Scientist: What is the target, and where does the binder sit on it?

Colleague: It is arsenate reductase (glutaredoxin) from Flavobacteriales, possibly one domain of it. The binder, an antibody Fv, covers a surface made mostly of helices and loops. Every structure and binding outcome here is a prediction, and none comes from measurement.

Scientist: The target sequence is: MIQIYHNPKCSKSRCALEHLKNTDKEYEVIDYLKKGVTTDELKSLLNKLQMQPIDLVRTKEAIWKELYQGKTLTDEEVIAAMVAHPQLIQRPIVVEGDKARIER

The starting design, numbered sequentially along each chain, is: VH: QVQLVQSGAEVKKPGSSVKVSCKASGYTEDIPYINWVRQAPGQGLEWMGRVDPDGSGTDYAEKFKKRVTITADKSTSTAYMELSSLRSEDTAVYYCARFARGPFYGDYWGQGTLVTVSS VL: EIVLTQSPDFQSVTPKEKVTITCSANSAVFFVYWYQQKPDQSPKLWVHGNTNLASGVPSRFSGSGSGTDFTLTINSLEAEDAATYYCHHPFNGGATFGGGTKVEIK

Predicted complex (target, then binder):
């Protein structure tokens, strides 16, 4: 089962979803902006991606610049920021088994 | 393949400034911050600061904040680190680096630039 | 401020014996990275994501730990392993390195 963390307003996310539709593999679309993500879910994604929390953040978002830019943040604080503001999460994220990737 | 090439060694007098360049080749637009790290003879690695490759954001270590200026020129794919008011304890090898960012980005270091500060 | 403290600063170790290097953070961190550096060379990524050996790193190396305490182990020291090892943690607003552990062959 493949999972895609999808933002319909993002062209890269739409492109990745269309690619999945053209495969024979089963997939699930996760609307993370509406559903949100839990701390444990985000930690699982980071482990599968092999990324530090700050590398998963869309740091050019207005909310990031307003609340967090220029501050020293622990990994826990960065994770909490993405949980509080899911639009901060890089997308799309495609998860297959114990691995994940960001389609760019 | 990303490669970071730094400017050559420099000998400077106390009180002067040095500007080290770091040119990236093979760079993609997804490359994160360019970092500057120094190492005095026989000493450890010391992070100095970083710059967004498009020049839009910088962060500095508190120790260097008042003496270092880090910039980037996206058109030439070059980052710069300028350290002012040099002292003898600033004698070090200065590295530019891109730190690893998951499986999509490798860890890349420049060859290092020796800056010697002597009277 | 996020600080990594390495121990020991220096080890002189008989060939084939075990080397243990520790890295302690002053607050919980998700990943640390380990670098190997030989004289007159740039640091090389050795372990990423706490436990994953970089390409070409011999299996005698292992990384472990979570939270605030991390370890790099060489289970049987070889001559080419003599080097200085650094732990490293990038974070928002910066990055930090441990003070380093120099490993020599006795």
């Amino acid at each position: 089962m493949i999972q895609i963390y999808h933002n319909p307003k993002c062209s890269k996310s739409r492109c990745a979803l269309e690619h999945l539709k053209n495969t024979d593999k089963e997939y699930e679309v996760i609307d993370y902006l509406k559903k949100g993500v839990t701390t444990d879910e985000l930690k699982s994604l980071l482990n599968k991606l092999q990324m530090q929390p700050i590398d998963l953040v869309r740091t050019k978002e207005a909310i990031w610049k307003e609340l967090y830019q220029g501050k020293t943040l622990t990994d826990e604080e960065v994770i909490a920021a993405m949980v509080a503001h899911p639009q901060l999460i890089q997308r799309p994220i495609v998860v297959e088994g114990d691995k994940a990737r960001i389609e760019r | 393949q990303v490669q970071l090439v730094q400017s050559g060694a420099e000998v400077k007098k106390p009180g002067s400034s040095v500007k080290v360049s770091c040119k990236a080749s093979g760079y993609t637009e997804d490359i994160p911050y360019i970092n500057w790290v120094r190492q005095a003879p026989g000493q450890g690695l010391e992070w100095m600061g970083r710059v967004d490759p498009d020049g839009s954001g910088t962060d500095y270590a508190e120790k260097f904040k008042k003496r270092v200026t880090i910039t980037a020129d996206k058109s030439t794919s070059t980052a710069y680190m300028e350290l002012s008011s040099l002292r003898s304890e600033d004698t070090a090898v200065y590295y530019c680096a891109r730190f690893a960012r998951g499986p999509f980005y490798g860890d890349y270091w420049g060859q290092g630039t020796l800056v010697t500060v002597s009277s | 401020e996020i600080v990594l403290t390495q121990s020991p600063d220096f080890q002189s170790v008989t060939p084939k014996e075990k080397v243990t290097i520790t890295c302690s953070a002053n607050s919980a961190v998700f990943f640390v990275y380990w670098y190997q550096q030989k004289p007159d060379q740039s640091p090389k990524l050795w372990v990423h994501g706490n436990t994953n050996l970089a390409s070409g790193v011999p299996s005698r190396f292992s990384g472990s730990g979570s939270g605030t305490d991390f370890t790099l182990t060489i289970n049987s020291l070889e001559a080419e392993d003599a080097a200085t090892y650094y732990c490293h943690h990038p974070f928002n607003g910066g990055a930090t390195f441990g003070g380093g552990t120099k490993v020599e062959i006795k």

What holds them together at first?

Colleague: VL Phe30 rests against a target patch including Leu46 and Pro53, VL Phe31 covers target Gln50 to Gln52, and VL Asn92 sits by target Trp64. VH Asp54 and Arg101 form salt bridges with target Lys60 and Asp55, respectively.

Scientist: Call the best design so far the parent. Does VH Asp52Phe retain, exceed or fall short of its binding?

Colleague: It is predicted to fall short. This CDR-H2 aspartate only grazes target Lys60, and with phenylalanine the complex cannot be placed reliably. A negative charge near that lysine may help even without close contact.

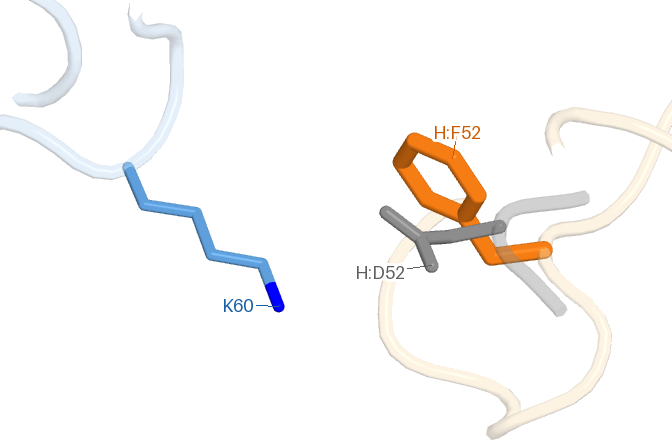
VH Asp52Phe beside target Lys60, with the old side chain gray, the new one orange and target residues blue. Here and below, any dashes link polar atoms that lie close in one sampled model; the discussion ignores those that don't recur across predictions.

Scientist: Does VL Pro90Asp gain or lose affinity?

Colleague: It loses predicted affinity. The CDR-L3 proline leans on target Gln52, while the aspartate variant has no dependable binding geometry. Putting a charge against this neutral residue may cost more in lost hydration than it returns.

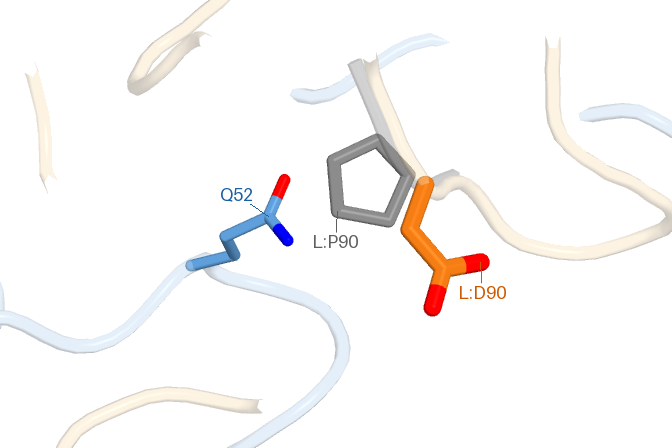
VL Pro90Asp beside target Gln52.

Scientist: Is VL Val29Asn a stronger or weaker binder than the parent?

Colleague: Weaker, as modelled. The CDR-L1 valine just brushes target Asp75, and the variant's placement is uncertain, so the contacts don't explain the loss.

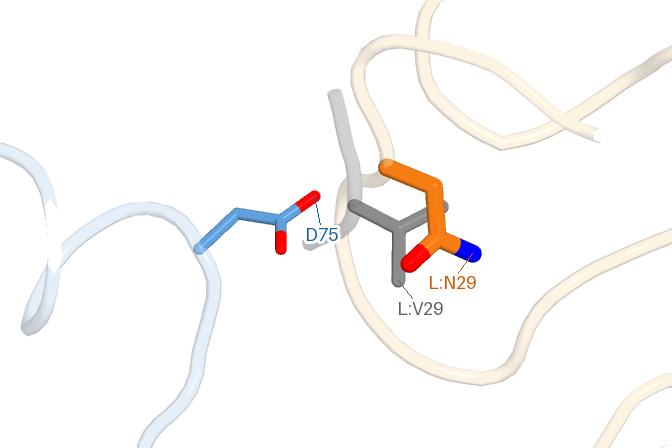
VL Val29Asn near target Asp75.

Scientist: How does VH Arg101Asn together with VL Phe31Arg measure up?

Colleague: Its computed binding falls short. In the parent, the CDR-H3 arginine pairs with target Asp55 and hydrogen-bonds to its backbone, while the CDR-L1 phenylalanine covers target Gln50, Met51 and Gln52. The variant yields no trustworthy arrangement. Removing the salt bridge or putting charge on a neutral patch could each be responsible.

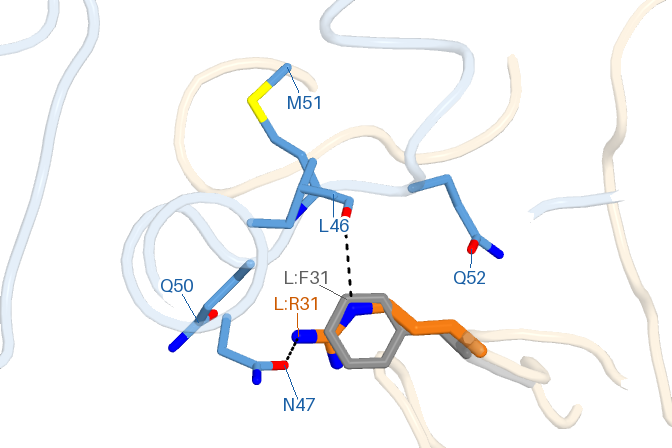
VL Phe31Arg with target Gln50, Met51 and Gln52.

Scientist: Does affinity rise or fall with VH Asp30Gln?

Colleague: It is predicted to fall. This CDR-H1 aspartate lies just within reach of target Arg104, and the glutamine variant has no well-defined position. Neutralizing the side chain plausibly removes a useful attraction.

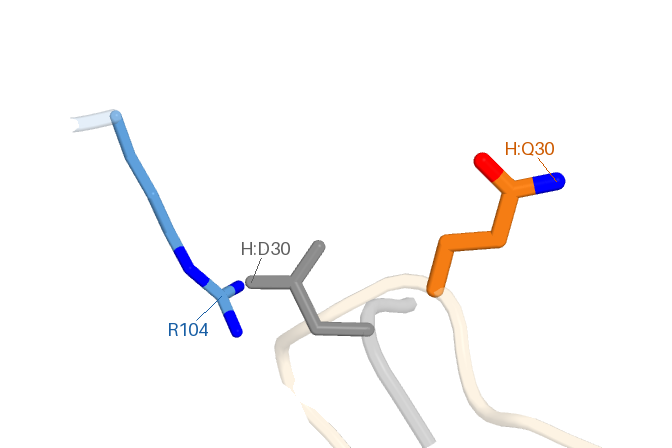
VH Asp30Gln near target Arg104.

Scientist: Is VH Phe104Tyr stronger or weaker?

Colleague: Neither, it is modelled about on par. The CDR-H3 phenylalanine lies against target Arg101, whereas tyrosine only skims target Leu49 and Ala100. The added hydroxyl brings no evident benefit, and the starting design remains the parent.

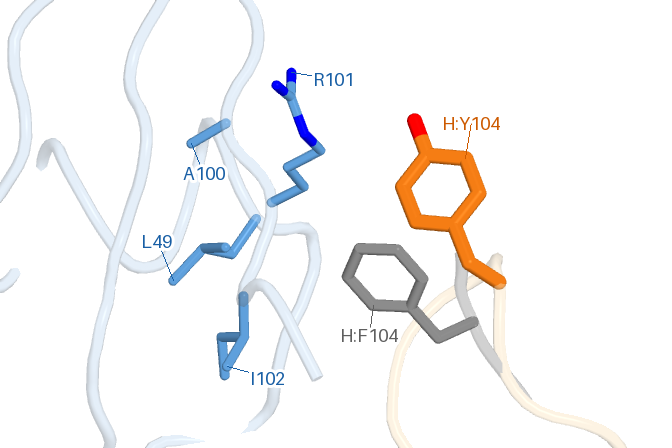
VH Phe104Tyr with target Leu49, Ala100, Arg101 and Ile102.

Scientist: Does VL Pro90Gly with VL Gly93Asn match, exceed or trail the parent?

Colleague: It far exceeds it in predicted binding. Where proline rests on target Gln52, VL Gly90 makes a backbone hydrogen bond to it. VL Gly93 hardly reaches target Lys71, but asparagine lies against target Thr72 and hydrogen-bonds to it. Nearby, VL His89 gains a hydrogen bond to target Gln52 and VL Asn92 to the target Leu73 backbone.

Glycine offers flexibility and a backbone NH that proline lacks, while asparagine adds a polar group, so together they may seat CDR-L3 better. This variant cannot divide the credit, and both mutations are carried forward.

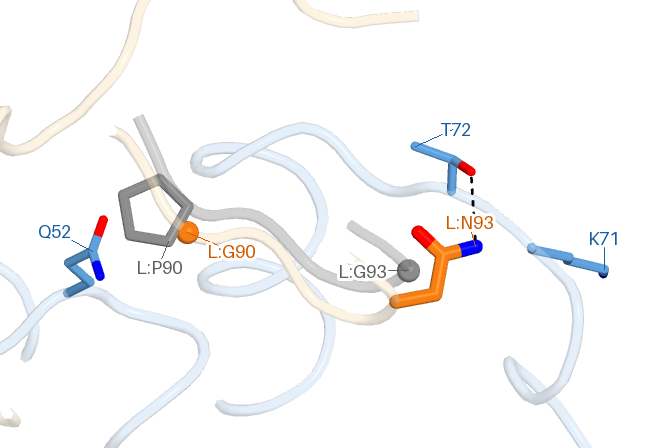
VL Pro90Gly and Gly93Asn with target Gln52, Lys71 and Thr72.

Scientist: On that parent, does VL Asn92Gln gain or lose affinity?

Colleague: It loses a great deal of predicted affinity. Asparagine nestles among target Ile54, Trp64, Thr72 and Leu73, hydrogen-bonding to the backbone of target Lys71 and Leu73. Glutamine gives no reliable complex. It carries the same amide one carbon farther out, suggesting that reach matters here.

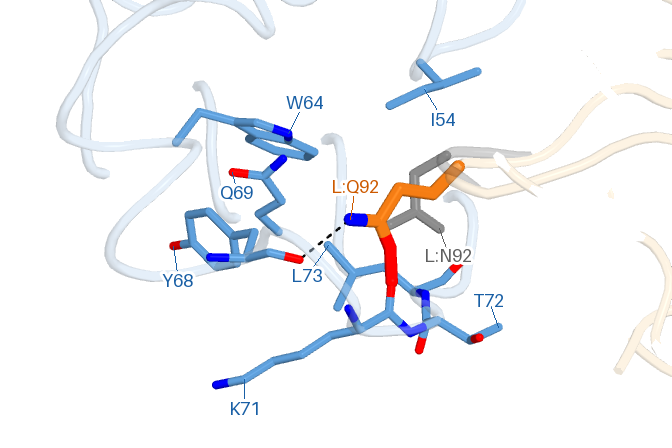
VL Asn92Gln among target Ile54, Trp64, Lys71, Thr72 and Leu73.

Scientist: Is the reversion VL Asn93Gly stronger or weaker?

Colleague: Far weaker, by prediction. It removes the side chain that bonds to and rests on target Thr72, and the binder's placement becomes uncertain. So VL Pro90Gly alone does not deliver the earlier gain. VL Asn93 is needed alongside it, and stays.

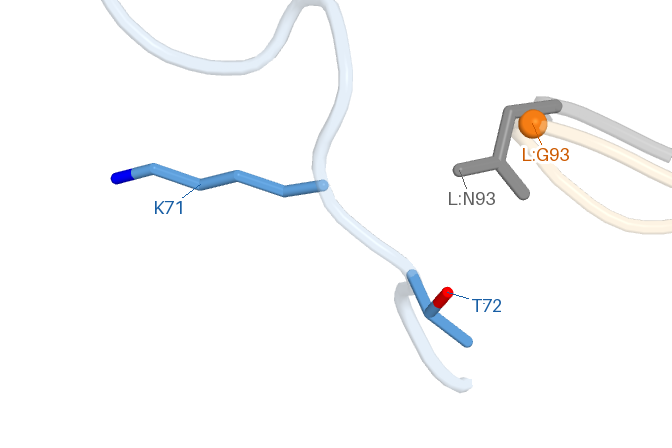
VL Asn93Gly beside target Lys71 and Thr72.

Scientist: Where does VH Gly102Ile stand against the parent?

Colleague: Its modelled binding falls short. The CDR-H3 glycine scarcely meets target Met51, while isoleucine presses against it. VL His89 gains a hydrogen bond to target Asp75, but VL Asn52 loses its packing against target Gln50. The added bulk may shift the interface enough to outweigh a new hydrophobic contact.

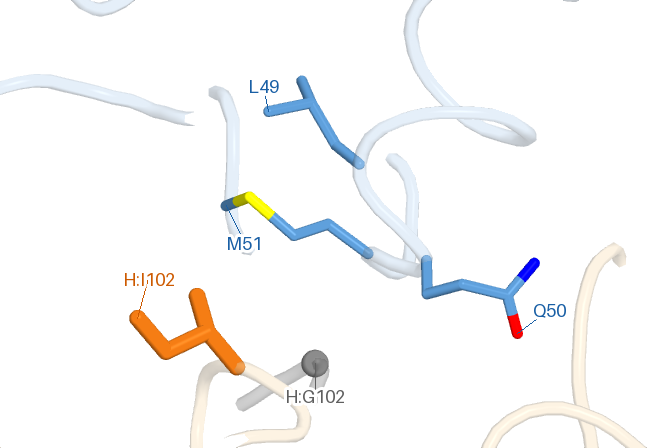
VH Gly102Ile with target Leu49, Gln50 and Met51.

Scientist: What happens to affinity with VL His48Asn plus VL Asn92Leu?

Colleague: It is predicted to drop sharply, with no credible bound arrangement. The framework histidine makes only glancing contact with target Gln50, whereas VL Asn92 bonds to the target backbone, which a leucine side chain cannot do. That makes leucine the likelier cause, though the mutations aren't separated.

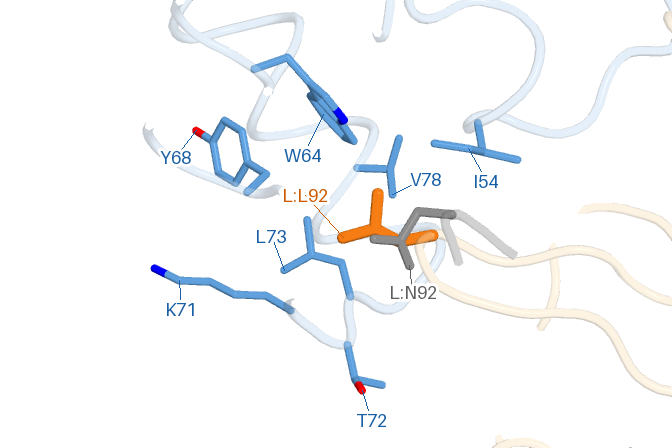
VL Asn92Leu among target Ile54, Trp64, Lys71 and Leu73.

Scientist: Is VH Arg101Phe with VL Ser27Gly a stronger or weaker binder?

Colleague: Weaker, as computed. Phenylalanine still touches target Asp55 but cannot keep the salt bridge, and VL His89 loses its hydrogen bond to target Gln52. Neither residue at VL position 27 contacts the target consistently. Both variants lacking VH Arg101 fare worse, which suggests its charge matters, but each carries a second mutation.

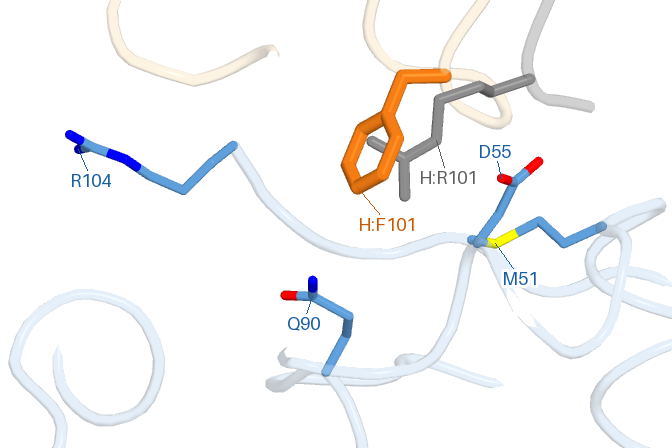
VH Arg101Phe with target Met51, Asp55, Gln90 and Arg104.

Scientist: Does VL Phe31Met retain, exceed or fall short of the parent's binding?

Colleague: It exceeds it by a wide predicted margin. Methionine covers the same target residues as phenylalanine, Gln50, Met51 and Gln52, and the differences appear around it. VL Tyr33 now meets target Met51, VL Thr51 hydrogen-bonds to target Gln50, and the VL His88 backbone bonds to target Gln52, although VL His89 loses its bond there. A slimmer, flexible, uncharged side chain may let its neighbours settle closer. This variant becomes the parent.

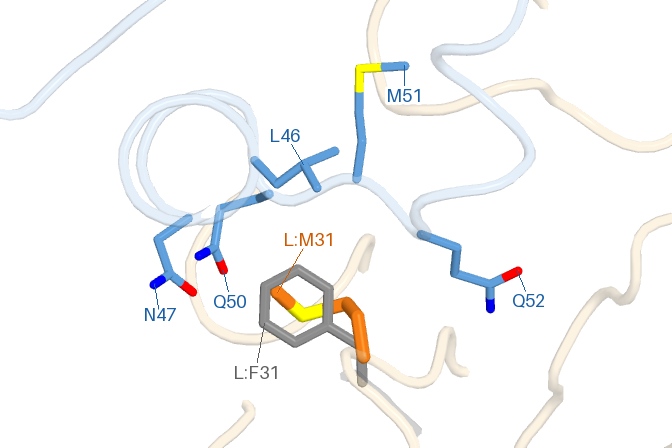
VL Phe31Met with target Gln50, Met51 and Gln52.

Scientist: Does VH Gly57Glu with VL Asn92Ser gain or lose affinity?

Colleague: Neither, predicted affinity is about unchanged. The CDR-H2 glycine has no lasting contact, while glutamate forms a salt bridge with target Lys65 and touches target Gln69. However, VH Asp54 loses its bridge to target Lys60. Serine gives up target Ile54 but keeps the hydrogen bonds to the backbone of target Lys71 and Leu73, so a small polar residue seems workable. Gains and losses may cancel, and neither mutation is kept.

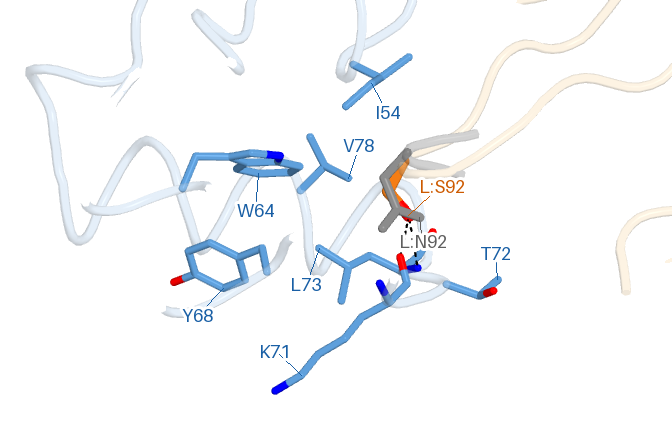
VL Asn92Ser among target Ile54, Trp64, Lys71 and Leu73.

Scientist: Is VH Asp30Tyr stronger or weaker?

Colleague: Much weaker in the prediction. In this parent the aspartate forms a salt bridge with target Arg104. Tyrosine instead lies against target Lys60 and hydrogen-bonds to it. VH Glu29 takes over the bridge, but VL Tyr33 loses contacts with target Met51 and the Gln52 backbone, and VL Asn50 loses its backbone bond to target Gln50. The aspartate may help orient the whole Fv.

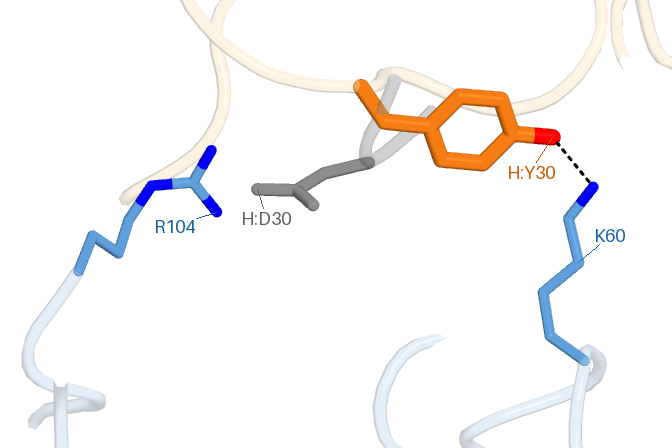
VH Asp30Tyr with target Lys60 and Arg104.

Scientist: How does VL Asn92Ile compare with the parent?

Colleague: Its expected binding falls far short. Isoleucine touches target Trp64, Tyr68, Lys71, Thr72 and Leu73, but asparagine's hydrogen bonds to the target backbone are gone, as is the bond from VL Thr51 to target Gln50. Hydrophobic contact apparently cannot replace a short polar side chain here.

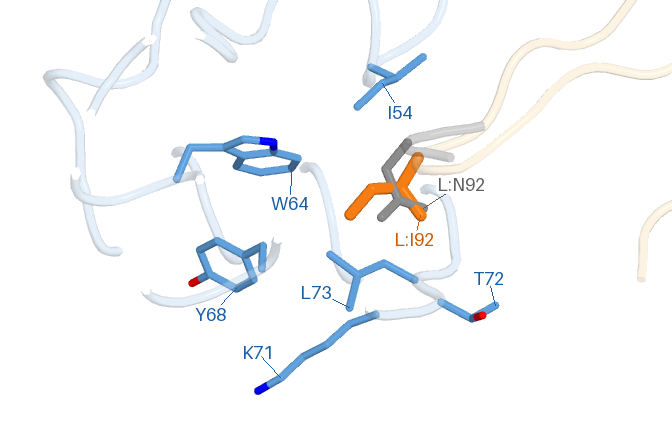
VL Asn92Ile among target Trp64, Tyr68, Lys71, Thr72 and Leu73.

Scientist: Which design is best overall?

Colleague: The one carrying VL Phe31Met, Pro90Gly and Gly93Asn. It is predicted to bind far better than the start, and its interface is modelled with confidence. Its sequence is: VH: QVQLVQSGAEVKKPGSSVKVSCKASGYTEDIPYINWVRQAPGQGLEWMGRVDPDGSGTDYAEKFKKRVTITADKSTSTAYMELSSLRSEDTAVYYCARFARGPFYGDYWGQGTLVTVSS VL: EIVLTQSPDFQSVTPKEKVTITCSANSAVFMVYWYQQKPDQSPKLWVHGNTNLASGVPSRFSGSGSGTDFTLTINSLEAEDAATYYCHHGFNNGATFGGGTKVEIK

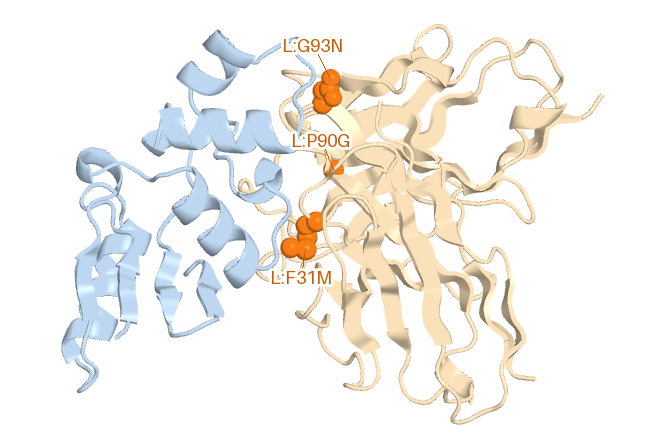
The final complex, with the target pale blue, the binder pale orange and the side chains that differ from the start as orange spheres.

Scientist: So what does this target want from a binder?

Colleague: The predictions favor a close, hydrogen-bonded fit along target Gln50 to Gln52, with flexible methionine at VL position 31, while VL Phe30 and VH Phe104 supply aromatic packing nearby. Along target Lys71 to Leu73 they favor short polar side chains: VL Asn93, paired with VL Gly90, and asparagine or perhaps serine at VL position 92. They also favor complementary charges, with VH Asp30 facing target Arg104, VH Asp52 and Asp54 facing target Lys60, and probably VH Arg101 by target Asp55.

They disfavor longer or hydrophobic side chains at VL position 92, aspartate at VL 90, asparagine at VL 29, isoleucine's bulk at VH 102, and losing the acids at VH 30 and 52. In these models, extra packing alone is no guarantee of better binding.